# Editing a helical minibinder against a cyanobacterial glyoxalase-family enzyme

The target, a catechol 2,3-dioxygenase or other lactoylglutathione lyase family enzyme from Cyanophyceae, was represented by this sequence, possibly a single domain: MKFGHTVIWVDDVVKTVEFYEKAFGLVRRTLLDKGQSIWAEIETGNTTLAFSSSSEAQKLFPGGFHPNDLTQPPPLIQISFITPDVGSAYMRAIGAGAKTLDAPKTQPGGQTIARVRDPNGVLVSLVSG

The starting design was an 82-residue minibinder: SELDRLSDEEVMRYVRKIIAFFEKHLRENPDESEDVRIVAAAFKEYFEKRPKPARTILRYFLMGFKRNYPEIYEKLRRVLGQ

Predicted complex (target, then binder):
């Protein structure tokens, strides 16, 4: 068994992909416009980060769900990107519209970590390799 | 872009003006949001200790700051001579 991809449901898939391209320098791999719903994939190396329209989540989960919403506390799931320059990545993410949580700080052992929330309220960490 | 035409020294003067603006703004607005405080502190830490200005990062920062904090950005723009 292999870890394939993570799917995050968002209201505006295209704007979310544009954010990830601008904030983190990532490249879209797939964007499938089905009219009322959109599926997108971002190339992240060995795994895939995917986004799907919230309209599909409503069909898949008729019992309900907590939508991704920046005005609410984040869900306890975090995406982490590894970068050799956490400071530059953090400043770039802020420039693309990310909300700050933790400015870059070097931990015991030498690893540098920063945290932001994307426009949908998703937790994103930036970590030195 | 305009930043690319400036010398490293001229860009660093711009950076120091931005840092001074944030320090003044935060003194004058003790109720300012935690987000603005964190962003101002991160800007100073990132740019103050670099031997050369990161022009691309400065441009991204200013674009995002304008988007997220448009009223504060207008005050900043006036200090920068715009």
């Amino acid at each position: 068994m292999k870890f394939g991809h993570t799917v995050i449901w968002v209201d505006d898939v295209v704007k979310t992909v544009e954010f990830y391209e601008k904030a983190f320098g990532l490249v879209r791999r797939t964007l499938l416009d089905k009219g009322q719903s959109i599926w997108a994939e971002i190339e992240t190396g060995n795994t895939t980060l995917a986004f799907s329209s919230s309209s599909e989540a409503q069909k898949l989960f008729p019992g309900g769900f907590h939508p991704n919403d920046l005005t609410q506390p984040p869900p306890l799931i975090q995406i982490s990107f590894i970068t050799p320059d956490v400071g530059s990545a953090y400043m770039r993410a802020i420039g693309a519209g990310a909300k700050t949580l933790d400015a870059p700080k070097t931990q015991p052992g030498g690893q540098t970590i920063a945290r932001v929330r994307d426009p949908n309220g998703v937790l994103v960490s930036l970590v030195s390799g | 872009s305009e930043l690319d035409r400036l010398s490293d020294e001229e860009v660093m003067r711009y950076v120091r003006k931005i840092i001074a603006f944030f320090e003044k703004h935060l003194r004058e607005n003790p109720d300012e949001s935690e987000d603005v405080r964190i962003v101002a502190a991160a800007f100073k830490e990132y740019f103050e200790k670099r031997p050369k200005p990161a022009r691309t990062i400065l441009r991204y920062f200013l674009m995002g700051f304008k988007r997220n904090y448009p009223e504060i950005y207008e005050k900043l723009r006036r200090v920068l001579g715009q």

The site comprised a target helix spanning Gly87 to Ala96, a strand from Lys99 to Leu101, and neighbouring loops. It offered nonpolar side chains at Tyr90, Met91 and Ile94, flanked by the charges of Asp85 and Lys99. The binder's helix 2 ran from the strand to the start of the target helix, while its helix 3 lay against that helix.

All structures and binding outcomes described here were computed, and none was measured. Each round edited the working design, the best found up to that point, and was compared with it. Throughout, edited residues belong to the binder and their contact partners to the target.

## Round 1: F43R, R50W and Y60L

Phe43 in helix 2 grazed the target's Met91, Arg50 in the following loop formed a salt bridge with Asp85, and Tyr60 in helix 3 rested on Arg92. Replacing all three made a much poorer predicted binder, with no reliable placement on the target. Charge introduced near Met91, a lost ion pair or a smaller side chain at position 60 could each have contributed.

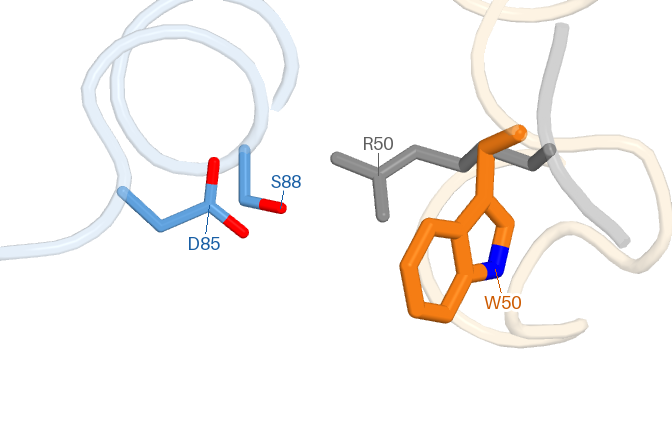
R50W near the target's Asp85 and Ser88, overlaid on the earlier pose, with the old side chain gray, the new one orange and target residues blue. In every panel, a dashed line is a polar contact in that particular model; the description keeps to bonds found in a majority of the models.

## Round 2: F47Y

Phe47 in helix 2 made only a glancing contact with Met91. The added hydroxyl was predicted to be tolerated, but brought no clear gain and was not retained. Tyr47 had no persistent partner, although the binder's Asn68 gained a hydrogen bond to the backbone of Ala98. Position 47 appeared peripheral to the interface.

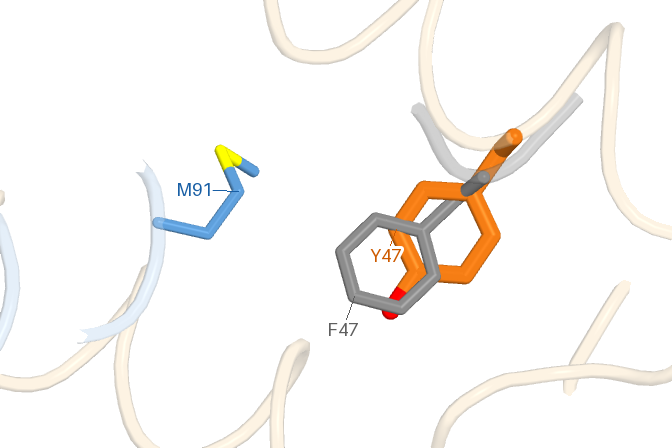
F47Y beside the target's Met91.

## Round 3: R50H and G64N

Arg50 paired with Asp85, and Gly64 in helix 3 lightly touched Ile94 and Gly95. Predicted affinity was lower after these edits, and the binding pose became uncertain. Histidine is shorter than arginine and mostly uncharged, while asparagine may have crowded the approach between the two helices.

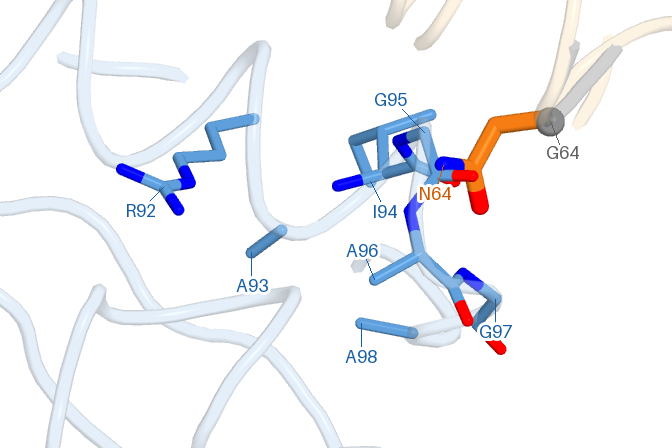
G64N overlaid on the earlier pose, facing target residues Arg92 to Ala98.

## Round 4: F61L

Phe61 in helix 3 lay against Met91. With leucine in its place the modelled interface improved, and this variant became the working design. Leu61 contacted both Met91 and Ile94, and the binder's Ile57 reached Arg92. The smaller, branched side chain probably fitted this nonpolar patch better than a rigid ring.

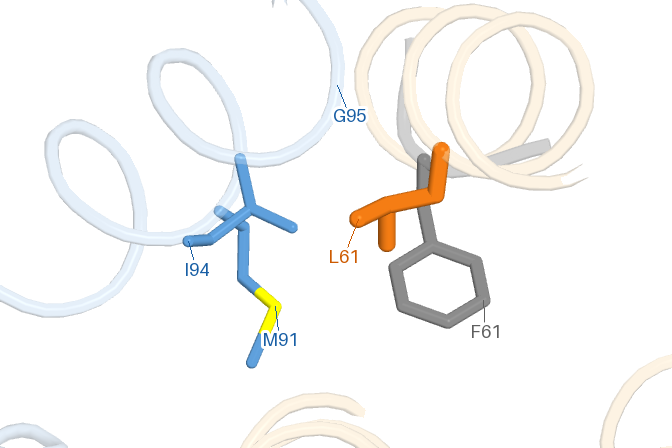
F61L with the target's Met91, Ile94 and Gly95.

## Round 5: I38L, P53N and R67L

Ile38 in helix 2 leaned on Thr100, and the loop residue Pro53 had no steady partner. Arg67 in helix 3 hydrogen-bonded to the backbone of Gly95 but sat near the like charge of the target's Lys22. The combination was computed to be favorable, and all three edits were carried forward.

Leu38 covered Thr100 and Ala103, Asn53 remained off the interface, and Leu67 skimmed Gly95 to Gly97. Elsewhere on the binder, Tyr60 gained Met91 and Met63 gained Gly95, while Tyr46 lost Met91 and its hydrogen bond to Ser88, and Ile57 lost Arg92. Relief of charge repulsion and better packing on the strand were both plausible, but no edit was isolated.

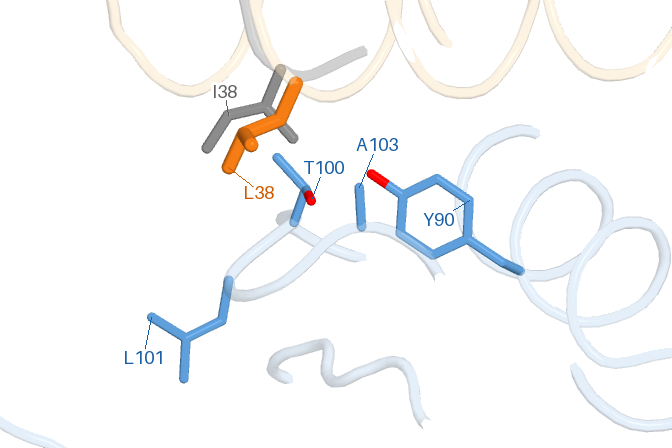
I38L among the target's Tyr90, Thr100, Leu101 and Ala103.

## Round 6: L38Y and L67Y

Leu38 packed against Thr100 and Ala103, and Leu67 brushed the end of the target helix. Tyrosine at both positions was predicted to be severely damaging. The binder shifted, placing Tyr38 on Ala103 and Pro104 and Tyr67 on Gly97 to Lys99. Its Glu34 found the target's Lys105 and its Asp35 moved to Ala103, but Asp35 and Val39 both left Thr100, and Val39 also left Ile94. The rings seemed to find room at the cost of the original packing.

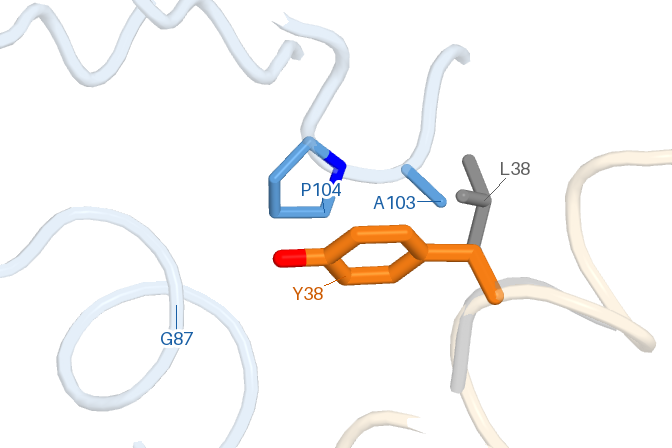
L38Y near the target's Gly87, Ala103 and Pro104, with the old binder overlaid on the new pose.

## Round 7: T56G

Thr56 in helix 3 made no lasting contact with the target. On its replacement by glycine, predicted affinity fell sharply and no dependable pose remained. Contacts did not explain this, although glycine favors helices poorly and may have loosened the one carrying the binder's Ile57, Tyr60 and Leu61.

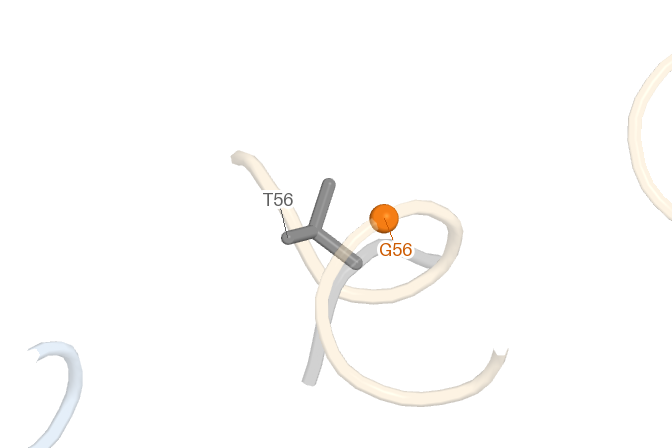
T56G, with no target residue close enough to be drawn.

## Round 8: F43W and Y60W

Phe43 just reached Met91, while Tyr60 lay across Met91 and Arg92. With both changed to tryptophan, the modelled interface deteriorated greatly and the binder could not be placed with confidence. One or both indole rings may have been too bulky for the space around Met91.

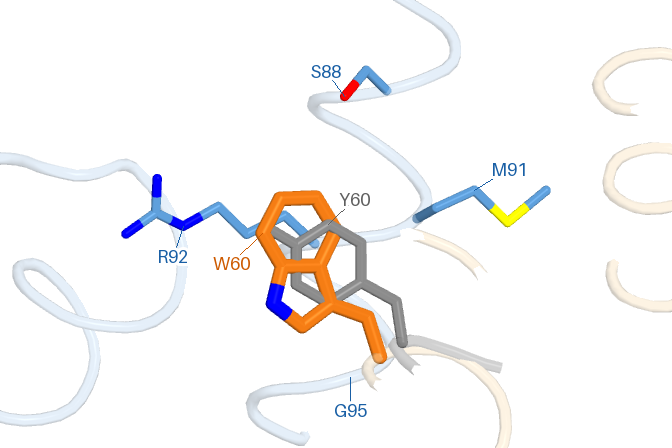
Y60W facing the target's Ser88, Met91, Arg92 and Gly95.

## Round 9: A54M

Ala54, early in helix 3, had no regular target partner. Methionine there gave a far poorer predicted binder, without a well-defined pose. The contacts offered no explanation, but the longer side chain may have disturbed the binder's own packing.

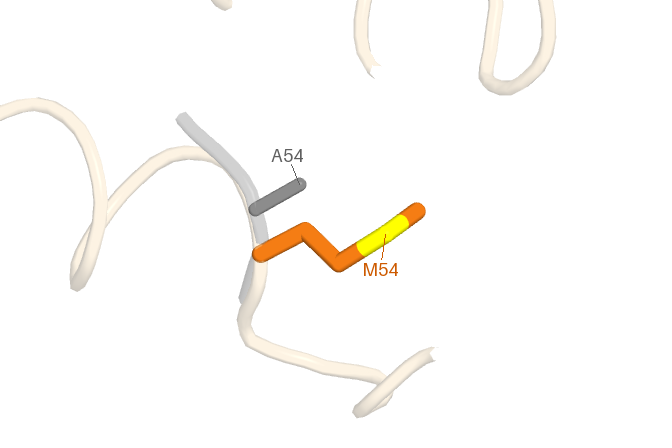
A54M, with no target residue within drawing range.

## Round 10: I18T and N68Q

Ile18 in helix 1 lay away from the interface, and Asn68 in helix 3 only brushed Ile94, Gly97 and Ala98. The pair was predicted to be advantageous and entered the working design. Gln68 hydrogen-bonded to the backbones of Ile94 and Ala98 and packed against Gly97, while the binder's Leu38 lost Ala103. The extra methylene plausibly brought the amide within reach of the exposed backbone. Thr18 made no steady contact, but an indirect contribution could not be excluded.

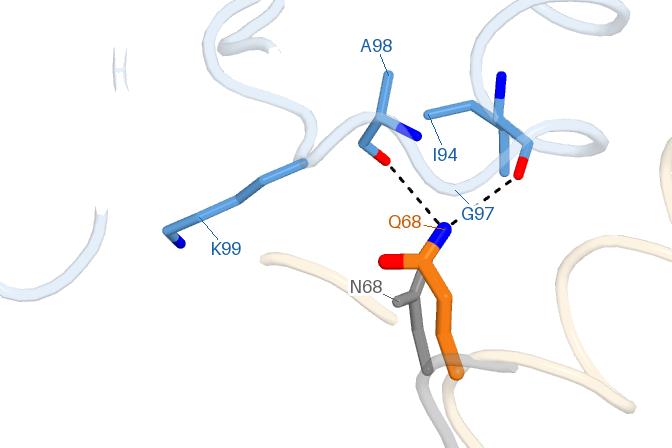
N68Q with the target's Ile94, Gly97, Ala98 and Lys99.

## Round 11: V39F and Y60R

Val39 in helix 2 bridged Ile94 and Thr100, and Tyr60 covered Met91 and Arg92. These substitutions were computed to be highly unfavorable, leaving no credible pose. Phenylalanine may have overfilled the space between the target's helix and strand, while arginine would have brought a positive charge close to Arg92.

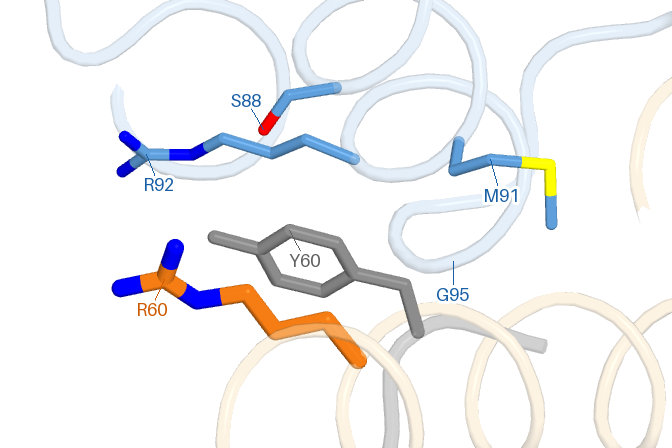
V39F's companion edit Y60R, overlaid on the earlier pose near the target's Ser88, Met91, Arg92 and Gly95.

## Round 12: D35A and Y46H

At one end of helix 2, Asp35 formed a salt bridge with Lys99 and touched Thr100. At the other, Tyr46 hydrogen-bonded to Asp85 and rested on Gly87 and Ser88. Predicted affinity was much lower after the edits, and the binder's position was unresolved. Alanine could not form the ion pair and histidine lacked tyrosine's reach, so both ends may have lost their hold.

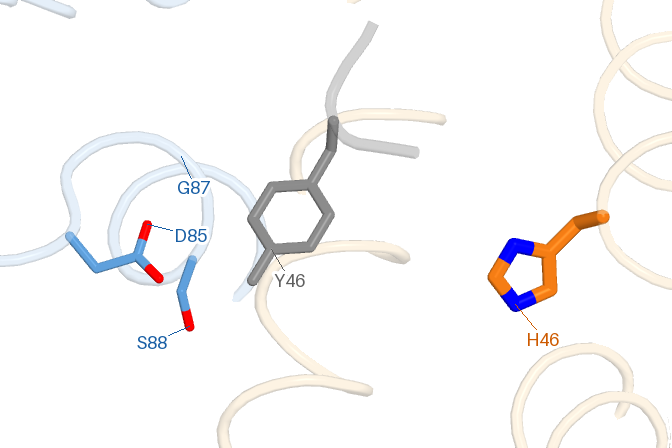
Y46H overlaid on the earlier pose beside the target's Asp85, Gly87 and Ser88.

## Round 13: Y46Q and Q68F

Tyr46 engaged Asp85, Gly87 and Ser88, while Gln68 bonded to the backbone of Ile94 and Ala98. The modelled interface deteriorated markedly. Gln46 retained only Gly87, and Phe68 lay on Gly97 to Lys99 without the hydrogen bonds. The binder's Leu38 slid from Thr100 to Ala103, its Val39 left Ile94 and its Ile57 left Ser88. New contacts from Arg50 to Asp85 and Tyr60 to Gly95 apparently did not compensate.

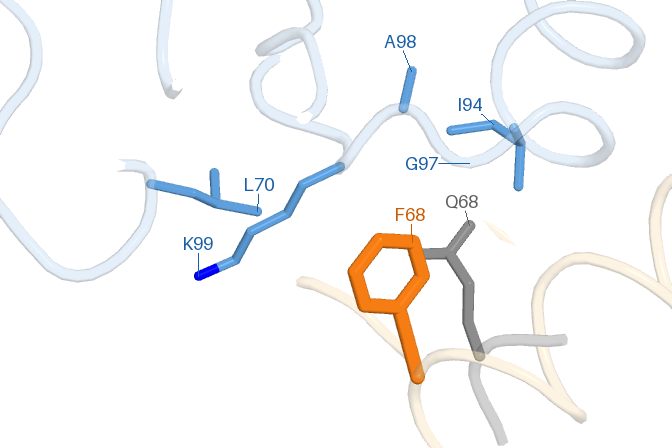
Q68F among the target's Leu70, Ile94, Gly97, Ala98 and Lys99.

## Round 14: L67A and Q68N

Leu67 skimmed Gly95 to Gly97, next to the backbone hydrogen bonds of Gln68. Shortening both residues was predicted to be very damaging. Ala67 had no stable contact, and Asn68 again merely grazed Ile94, Gly97 and Ala98. This supported a need for reach at position 68, although losing the leucine may also have mattered.

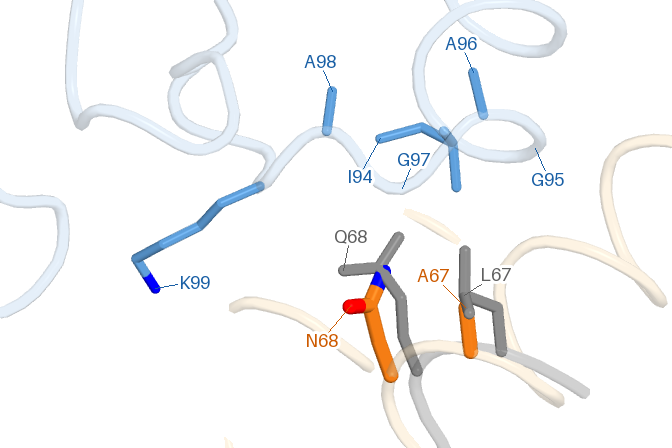
Q68N and L67A opposite target residues Ile94 to Lys99.

## Round 15: A42E

Ala42 in helix 2 sat against Tyr90. Glutamate at this position was computed to be unfavorable. It touched Tyr90 and Pro104 but found no charged partner, and the binder's Phe43 lost Met91. A carboxylate was probably costly to bury here and may have eased the helix away from the target.

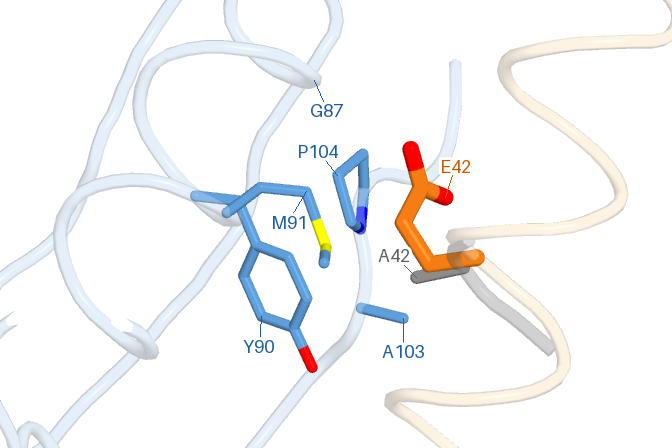
A42E surrounded by the target's Gly87, Tyr90, Met91, Ala103 and Pro104.

## Round 16: L38Q and G64M

Leu38 packed on Thr100, and Gly64 lay lightly against Ile94 and Gly95. The variant was a considerably poorer predicted binder. Gln38 did hydrogen-bond to Thr100 and the backbone of Leu101, and Met64 contacted Ile94, but the binder's Gln68 lost its packing on Gly97. The new bonds may not have repaid the loss of a nonpolar contact, or methionine may have propped helix 3 away.

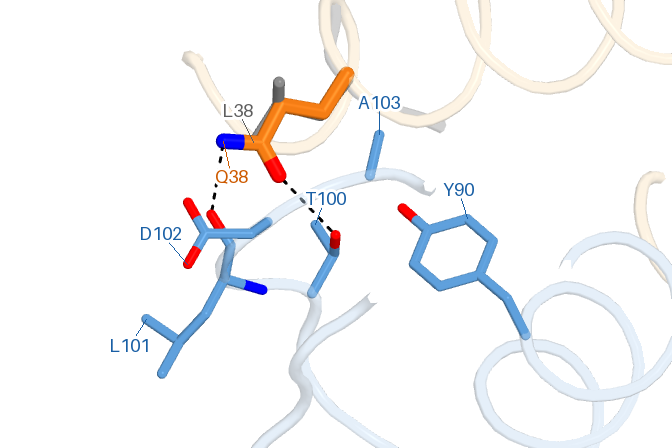
L38Q near the target's Tyr90 and Thr100 to Ala103.

## Round 17: D35H and M63Y

Asp35 paired with Lys99 and touched Thr100, while Met63 in helix 3 covered Gly95. Predicted affinity dropped steeply, and no convincing pose emerged. As in round 12, the negative charge facing Lys99 had been removed, but a rigid ring over Gly95 was another possible cause.

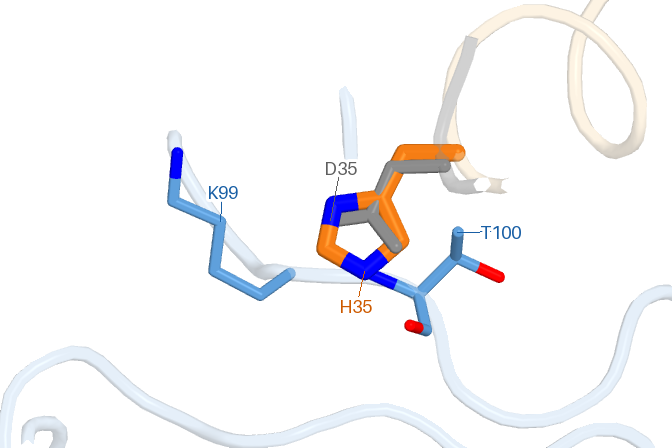
D35H facing the target's Lys99 and Thr100.

## Round 18: L38F, M63F and L67E

Leu38 rested on Thr100, Met63 on Gly95, and Leu67 loosely on Gly95 to Gly97. This set was computed to be strongly unfavorable, with the binder's placement left in doubt. It repeated the use of rings at positions 38 and 63, where bulk may have fitted poorly, and introduced a carboxylate near backbone carbonyls.

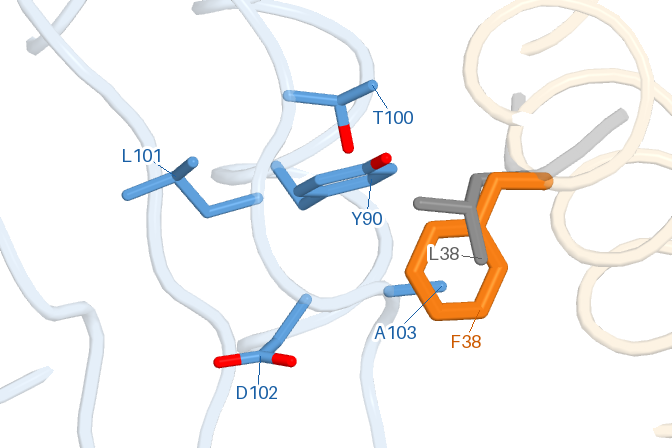
L38F beside the target's Tyr90 and Thr100 to Ala103.

## Round 19: Y60T and L61F

Tyr60 spanned Met91 and Arg92, and Leu61 also contacted Met91. The modelled interface deteriorated severely, to the point that no pose could be trusted. Phe61 had supported a pose in the starting design, so the short threonine was the likelier cause, although the reversal of round 4 may have added to it.

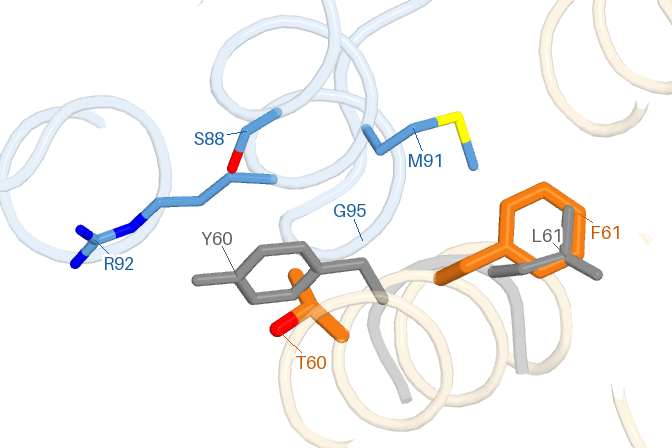
Y60T and L61F overlaid on the earlier pose, facing the target's Ser88, Met91, Arg92 and Gly95.

## The resulting design

The best design was that of round 10, carrying I18T, I38L, P53N, F61L, R67L and N68Q. It was a far better predicted binder than the starting design, and its interface was modelled with confidence.

Its sequence was: SELDRLSDEEVMRYVRKTIAFFEKHLRENPDESEDVRLVAAAFKEYFEKRPKNARTILRYLLMGFKLQYPEIYEKLRRVLGQ

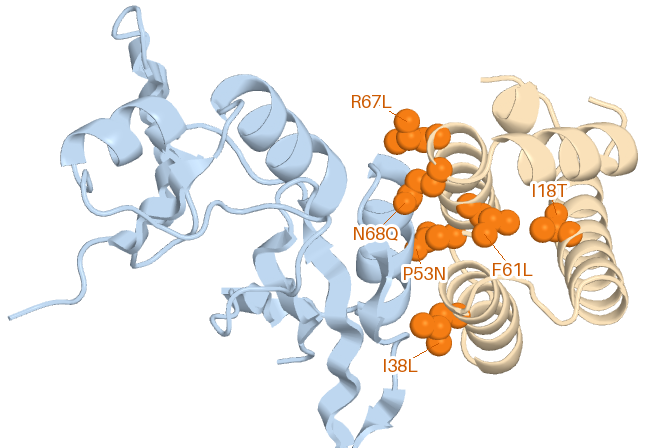
The final complex, with the target pale blue, the binder pale orange and side chains that differ from the start as orange spheres.

## What the predictions favored at this site

The predictions favored a closely fitted nonpolar centre. The target's Met91 was enclosed by the binder's Phe43, Ile57, Tyr60 and Leu61, with leucine preferred to phenylalanine at position 61. Every variant lacking Tyr60 fared much worse, although that residue was never changed alone. Around this centre, modest aliphatic side chains suited the surface: binder Leu38 on Thr100, Val39 between Ile94 and Thr100, Ala42 on Tyr90 and Met63 over Gly95. The binder's Gly64 probably allowed the helices to approach closely, and leucine at position 67 avoided a positive charge near the target's Lys22.

At the rim, the favored design had polar groups of suitable charge and reach. The binder's Asp35 paired with Lys99, its Tyr46 bonded to Asp85 while covering Gly87 and Ser88, and its Gln68 reached the backbone of Ile94 and Ala98. Support for these roles came from combined edits and was therefore less direct.

Single edits argued against glutamate at binder position 42 and, away from the interface, against methionine at 54 and glycine at 56. Combined edits suggested avoiding aromatic rings at 38, 39, 63, 67 and 68, tryptophan at 43 and 60, and side chains at 64. New contacts often accompanied lower predicted affinity, particularly when they displaced existing packing on the target's Ile94 and Thr100.